# Nanobody substitutions against an Algoriphagus PIN-domain protein

The target is a predicted nucleic acid-binding protein from Algoriphagus that contains a PIN domain.

Target sequence: MVKIFLDTNVILDLLGKREPFYEDAKLFLNLHSNGLARLQIAESSLGNLYYLAFNVYKLEYSEFTLSEFITVCDILSAGKEVIYKSLNSNFKDKEDALQYYTALVNRCDFLITRDKKDFKYADEIPVISPKEFFAN

Starting nanobody, numbered sequentially along the chain: QVQLVESGGGLVQAGGSLRLSCAASGSIFGVVFLGWYRQAPGKQRDFLAVIDIDGNTLYADSVKGRFTISRDNAKNTAYLQMNSLKVEDTAVYYCAAMQLRRRIDRYWGQGTQVTVSS

The predicted pose of the binder on its target:
Amino acid sequence: MVKIFLDTNVILDLLGKREPFYEDAKLFLNLHSNGLARLQIAESSLGNLYYLAFNVYKLEYSEFTLSEFITVCDILSAGKEVIYKSLNSNFKDKEDALQYYTALVNRCDFLITRDKKDFKYADEIPVISPKEFFAN
Amino acid sequence: QVQLVESGGGLVQAGGSLRLSCAASGSIFGVVFLGWYRQAPGKQRDFLAVIDIDGNTLYADSVKGRFTISRDNAKNTAYLQMNSLKVEDTAVYYCAAMQLRRRIDRYWGQGTQVTVSS
Repeated sequence: MVKIFLDTNVILDLLGKREPFYEDAKLFLNLHSNGLARLQIAESSLGNLYYLAFNVYKLEYSEFTLSEFITVCDILSAGKEVIYKSLNSNFKDKEDALQYYTALVNRCDFLITRDKKDFKYADEIPVISPKEFFAN
Repeated sequence: QVQLVESGGGLVQAGGSLRLSCAASGSIFGVVFLGWYRQAPGKQRDFLAVIDIDGNTLYADSVKGRFTISRDNAKNTAYLQMNSLKVEDTAVYYCAAMQLRRRIDRYWGQGTQVTVSS
């Protein structure tokens, strides 16, 4: 079963129903529910997701929506080694580095992001957009 | 390199059925998904169905219940059984493969025309 890592912005597109990106983002839930993939999220991303969902977008029924989403995801741990690699990386945004190295250590098959250039130093797992993944 | 060859397209009356085939050949190790798309004149390409190596499937809502994707792993062939065809199903139908090795590669067949007449 394919392990698909979702970056924070793709998750926000899904939870916030942010068009036009929502249409491709929701297909990952369909892949999971039909047994084609496992969805992966970094534990380290949850703080940012809480802040954005509750304070920035103020999503209706945010606690319920986020709880349902977490139910369908594997939550991946970073650990000290991953944190050390991320801080020593060439990534401009160290939070992006933390996501990438979390995905790498947990052997994810894909890293999904709309902003591939933010992950230009990620050369050990394929980085692809939702649109490219679904060929839309 | 993965090569995909579609067959089974043609002219059919509304309410009829067709079965499309997609034979995959070449360096097929690491192909994780086989799928079907279609493109009507003047429209963007639409996803229809996908199947993984274990036989798990996903369908677009527009064709769920009418179309069935299947595969024969011994022949490296995917099939799209299309039932209850409508004029709106008229399009060029494309087979696609997603291969995961060191990178992602996506391959397309050349397409097969399906025309549904009323």

All structures and effects on binding described here are a model's estimates, not measurements.

## The edge of CDR2 and the CDR3 contacts

The first variant carries T57L in CDR2, and predicted binding goes down. The original threonine only grazes target N34 and L36, and with leucine the model cannot place the nanobody reliably. The longer side chain may be too bulky for this edge of the interface, but there is no dependable structure to show it. The starting sequence remains the working design.

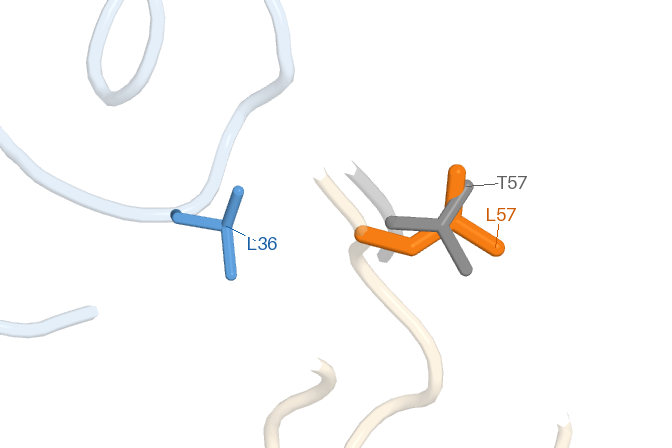
T57L beside target L36, with the old side chain in gray, the new one in orange and the target in blue. Only one of the repeated predictions is pictured each time, with dashes for its possible hydrogen bonds; the text counts only contacts that most of the models share.

The V32N+L100S variant is predicted to bind about as tightly as the working design. In CDR1, V32 hardly reaches target V2, whereas asparagine rests against both V2 and F110. In CDR3, serine keeps the leucine's contacts with target D109 and F110, gives up P126 and forms a hydrogen bond to D109.

Elsewhere, binder R106 gains packing against target F133, but binder Y37 loses its hydrogen bond to the backbone of target F134, and binder I104 loses target I128. These gains and losses may roughly cancel. Neither substitution is kept.

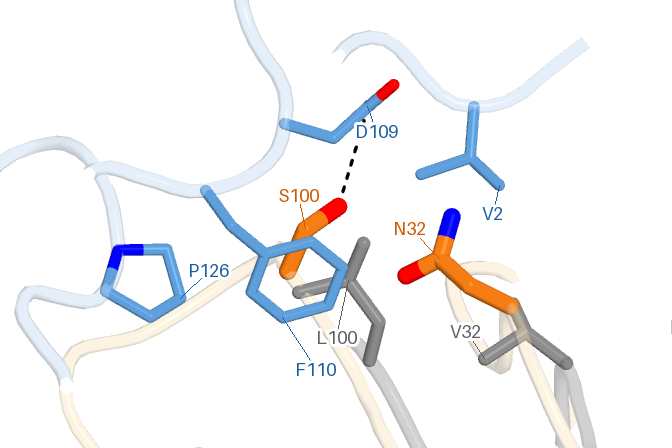
L100S and V32N with target V2, D109, F110 and P126.

When I104F is modeled, the complex is stabilized. This CDR3 position lies against target F110, P126 and I128 both before and after the substitution, and the only contact lost is between binder M98 and target F110. The gain therefore probably comes from a better fit to the same partners, since a broad aromatic ring can cover more of a nonpolar patch than isoleucine can. F104 enters the working design.

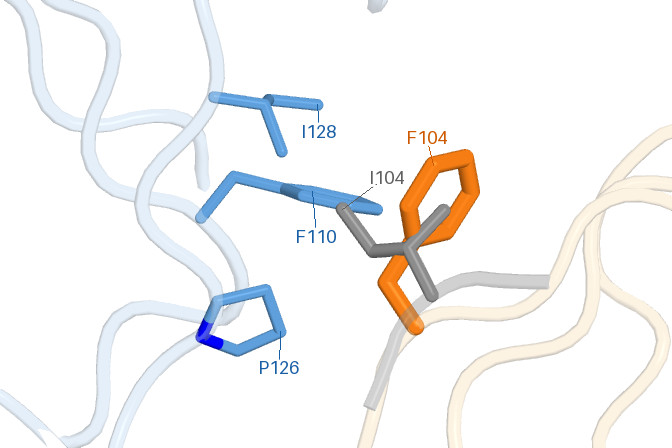
I104F with target F110, P126 and I128.

The predicted effect of T57A+R102G is favorable. Alanine, like the threonine it replaces, only skims target N34 and L36, and CDR3 position 102 has no persistent contact as either arginine or glycine. The contacts do not explain the improvement, and neither substitution can be credited alone. Both are carried forward.

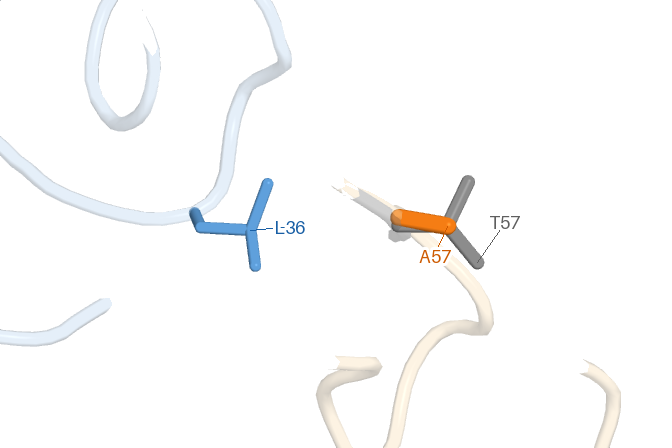
T57A with target L36.

## Around the target's C-terminal helix

With F104Y+R106E, predicted binding drops sharply. In the working design, F104 covers target F110, P126 and I128. R106, also in CDR3, forms hydrogen bonds to the backbone of target E132 and F133 and lies against A135.

The variant yields no trustworthy arrangement, so any explanation rests on chemistry. Tyrosine brings a hydroxyl to a nonpolar patch, while glutamate cannot donate hydrogen bonds as arginine does and may be repelled by target E132. Either substitution could be responsible, and both are discarded.

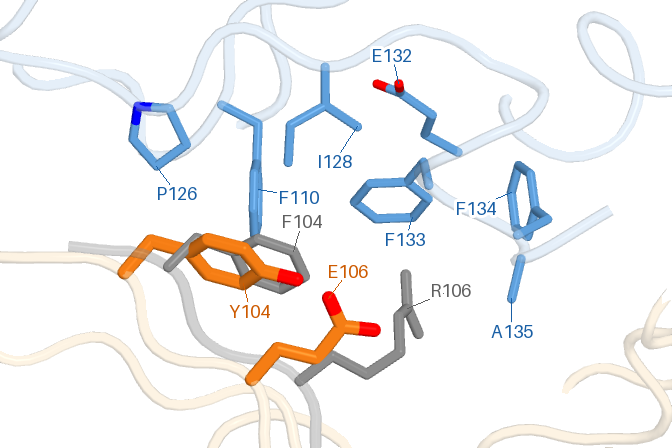
F104Y and R106E with target F110, P126, I128, E132, F133, F134 and A135.

The V50L variant is predicted to bind more tightly than the working design. Valine at this CDR2 position makes only glancing contact with target L31 and L36. Leucine, longer by one carbon, reaches the ring of target F134, and binder L58 also settles against target L36. The extra reach appears to fill out a hydrophobic cluster between the proteins. L50 joins the working design.

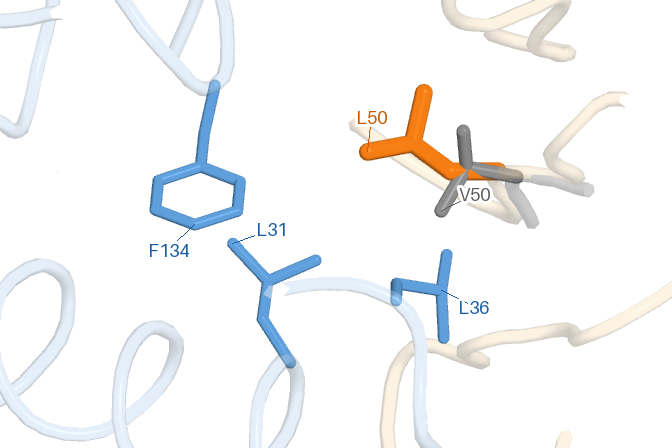
V50L with target L31, L36 and F134.

Modeling D52Q+F104Y strongly destabilizes the complex. In CDR2, D52 lies just within reach of target G35 and L36, and glutamine makes firmer contact with L36. Tyrosine at 104 keeps target F110 and P126 but loses I128. Binder Y37 also loses its hydrogen bond to the backbone of target F134, and binder R106 comes away from target A135.

Both variants containing Y104 fare poorly, which suggests that the patch does not welcome a hydroxyl. Each includes another substitution, however, so tyrosine cannot be singled out. The working design keeps D52 and F104.

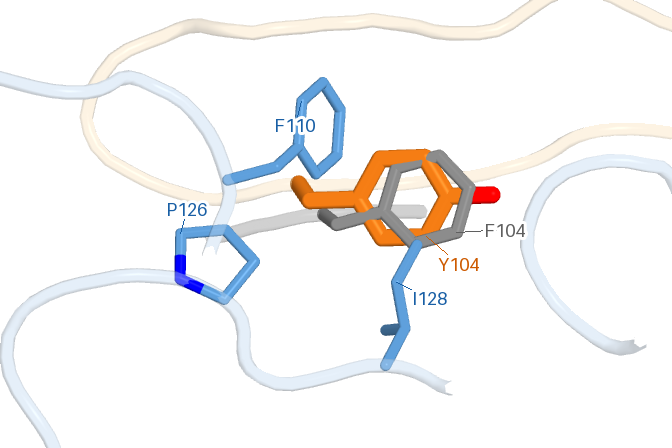
F104Y with target F110, P126 and I128.

The effect of R103V on predicted binding is about neutral. Arginine and valine at this CDR3 position both just brush target P126. Binder L100, whose contact with target P126 has lapsed in the working design, regains it without evident benefit. Position 103 seems to contribute little through its side chain, and R103 stays.

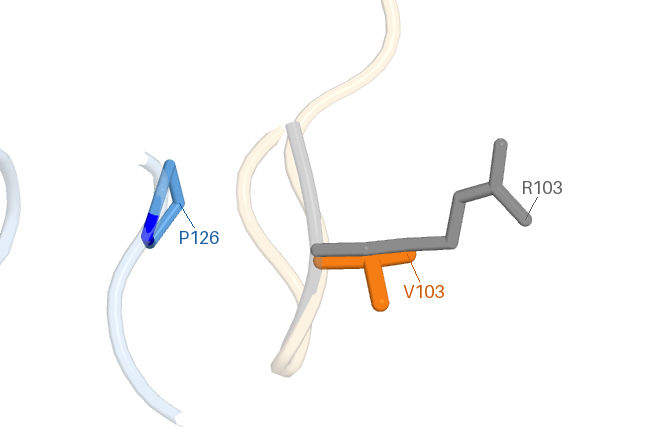
R103V with target P126.

For L50V+R106I, predicted binding falls steeply. Returning to valine gives up the contact with target F134 and leaves only slight contact with L31 and L36. Isoleucine at 106 cannot form the arginine's hydrogen bonds to the backbone of target E132 and F133, and it loses A135 as well. Binder M98 comes off target F133, while binder L100 picks up target P126.

Valine at 50 has already proved less favorable than leucine in the model, and the missing hydrogen bonds probably add to the cost. Neither substitution is retained.

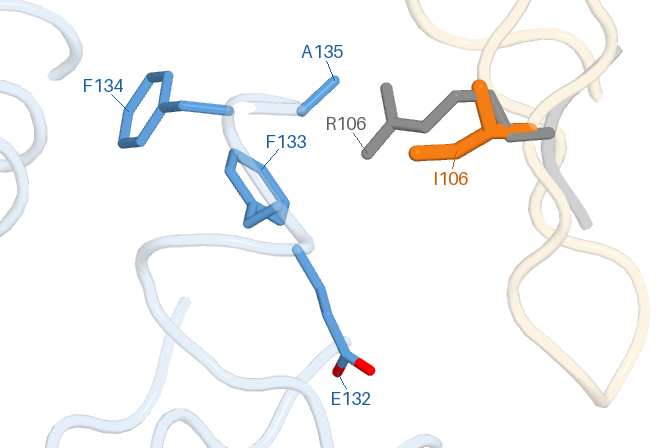
R106I with target E132, F133, F134 and A135.

The L50S variant is predicted to bind far less tightly than the working design. Leucine rests on target F134, but with serine the model finds no convincing way to dock the nanobody. A small, polar side chain presumably leaves a gap among target L31, L36 and F134. The predicted order of leucine, then valine, then serine fits a need for nonpolar bulk, and L50 stays.

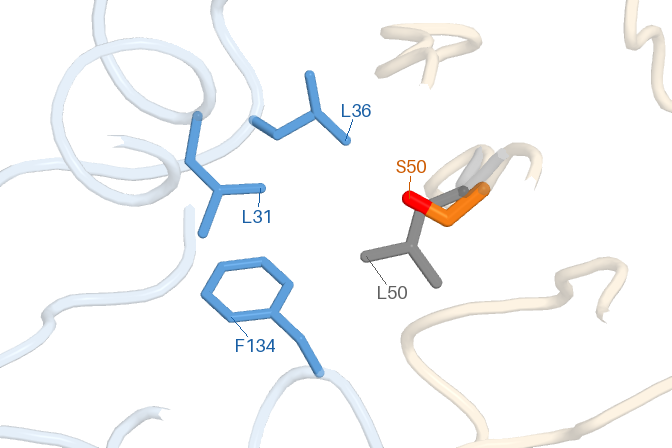
L50S, laid onto the earlier design's pose, with target L31, L36 and F134.

## CDR1 and the neighboring loops

When V31I is modeled, the complex is essentially unaffected. Neither side chain at this CDR1 position makes lasting contact with the target, so the added carbon apparently has nothing to engage. V31 is retained.

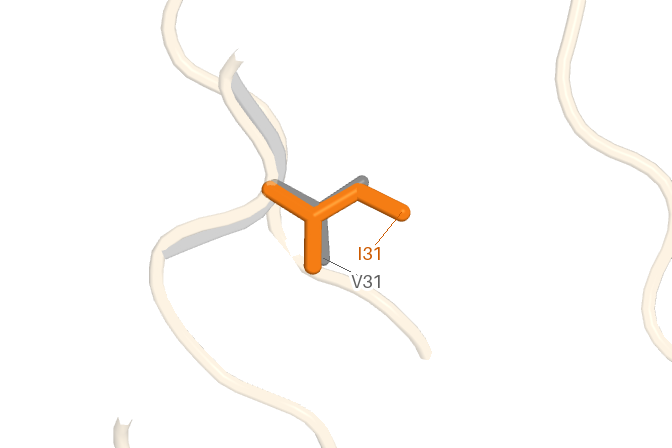
V31I, with no target residue close enough to be drawn.

The predicted effect of A57G is also about neutral. Glycine remains at the fringe of target N34 and L36, as alanine does, and binder D52 gains contact with target L36. The alanine's methyl group seems dispensable, but removing it brings no clear advantage, so the working design keeps A57.

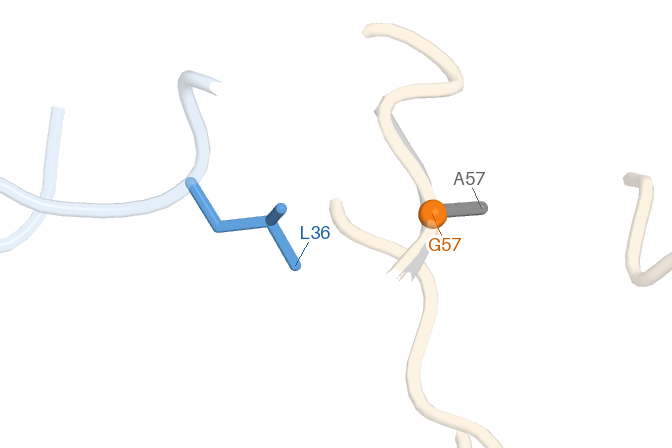
A57G with target L36.

With D52P+L100I, predicted binding is much weaker. In the working design, D52 lightly touches target G35 and L36, and L100 lies against target D109 and F110. The model gives no reliable placement for the variant.

Proline restricts the backbone and could distort CDR2, while isoleucine branches closer to the backbone than leucine and could crowd CDR3. The earlier tolerance of serine at 100, alongside V32N, makes proline a plausible suspect, but the two effects are not separated. Both substitutions are dropped.

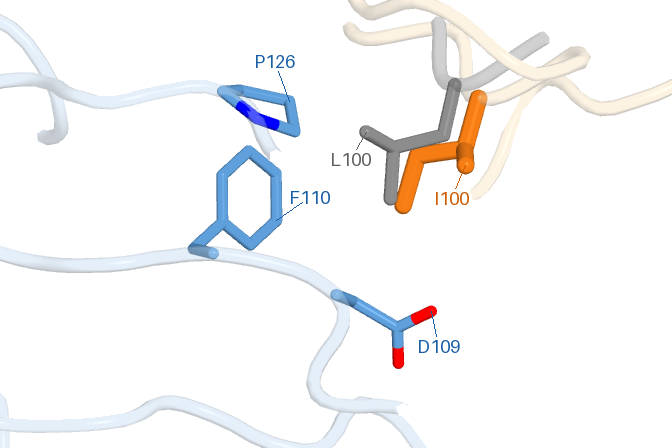
L100I with target D109, F110 and P126.

The R106L variant is predicted to bind much less tightly than the working design. Leucine makes only marginal contact with target E132 and A135, and the hydrogen bonds to the backbone of E132 and F133 disappear. As in the variant containing R106I, binder M98 loses target F133 and binder L100 gains target P126.

This substitution isolates position 106. The end of a helix typically exposes backbone carbonyls, which suit a long, positively charged hydrogen-bond donor. That would explain why the variants with glutamate, isoleucine and leucine here all do badly. R106 stays.

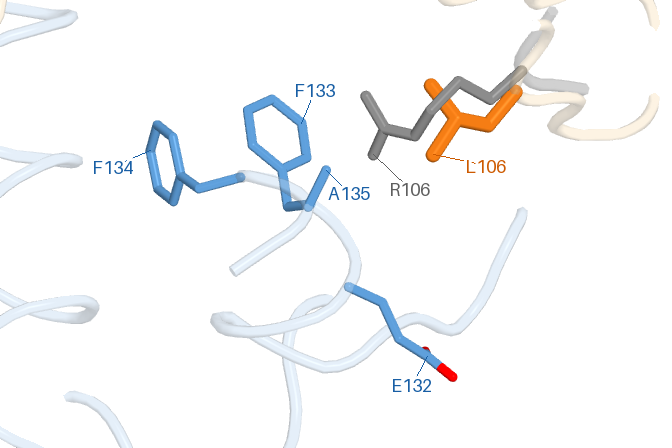
R106L with target E132, F133, F134 and A135.

Modeling V32M+A57V leaves the complex about as stable as before. V32 now sits against target V2, and methionine extends that contact to F110. Valine at 57 only grazes target N34 and L36, and binder L100 again picks up target P126. As with the earlier asparagine at 32, reaching target F110 comes with no net gain for the variant. Neither substitution is adopted.

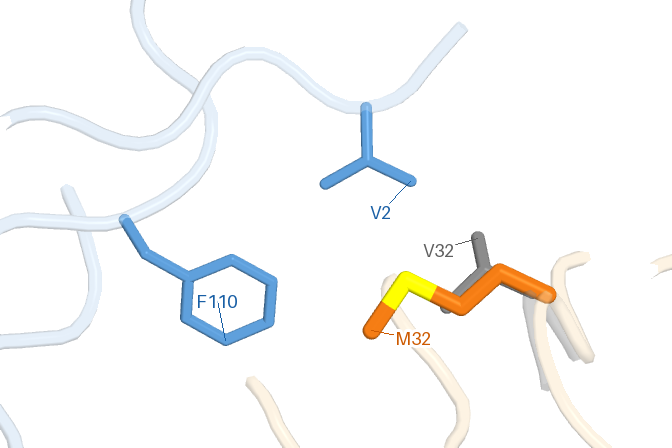
V32M with target V2 and F110.

## The interface as a whole

The best design combines V50L, T57A, R102G and I104F. It is predicted to bind far better than the starting nanobody, and its interface is modeled with confidence.

Final sequence: QVQLVESGGGLVQAGGSLRLSCAASGSIFGVVFLGWYRQAPGKQRDFLALIDIDGNALYADSVKGRFTISRDNAKNTAYLQMNSLKVEDTAVYYCAAMQLRGRFDRYWGQGTQVTVSS

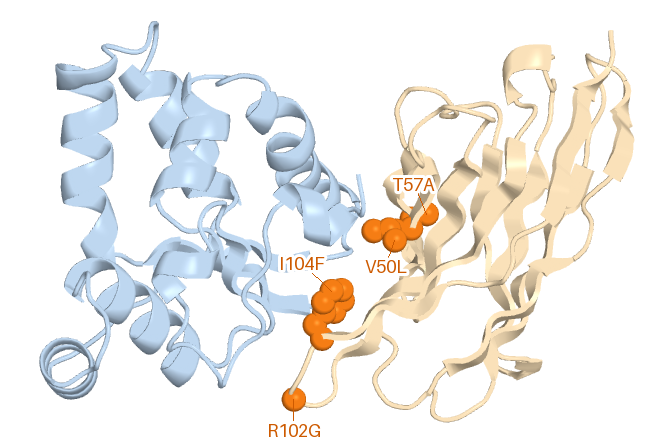
The final complex, with the target in pale blue, the binder in pale orange and the side chains that differ from the start as orange spheres.

The predictions favor a largely nonpolar interface supported by hydrogen bonds to the target's backbone. Binder position 50 does best with leucine, which reaches target F134. Position 104 does best with phenylalanine, which covers target F110, P126 and I128. Position 106 calls for arginine, which bonds to the backbone of target E132 and F133.

Other contacts are present in the final model but are never varied, so their individual importance is untested. Binder Y37 and N56 form hydrogen bonds to the backbone of target F134 and G35, respectively. Binder F33 meets target V2 and L36, and binder L58 meets target N30, L31 and L36. Binder M98 rests on target F133, and the framework residue W108 rests on target A135.

Binder positions 31, 32 and 103 appear to tolerate the substitutions tried, and position 57 accepts small to medium side chains. The predictions argue against leucine at 57, a short or polar residue at 50, and an acidic or purely hydrophobic residue at 106. They also suggest caution with Y104, with Q52 or P52, and with I100, although these appear only in pairs. Above all, they favor filling the target's hydrophobic patches while preserving the hydrogen bonds at the end of its C-terminal helix.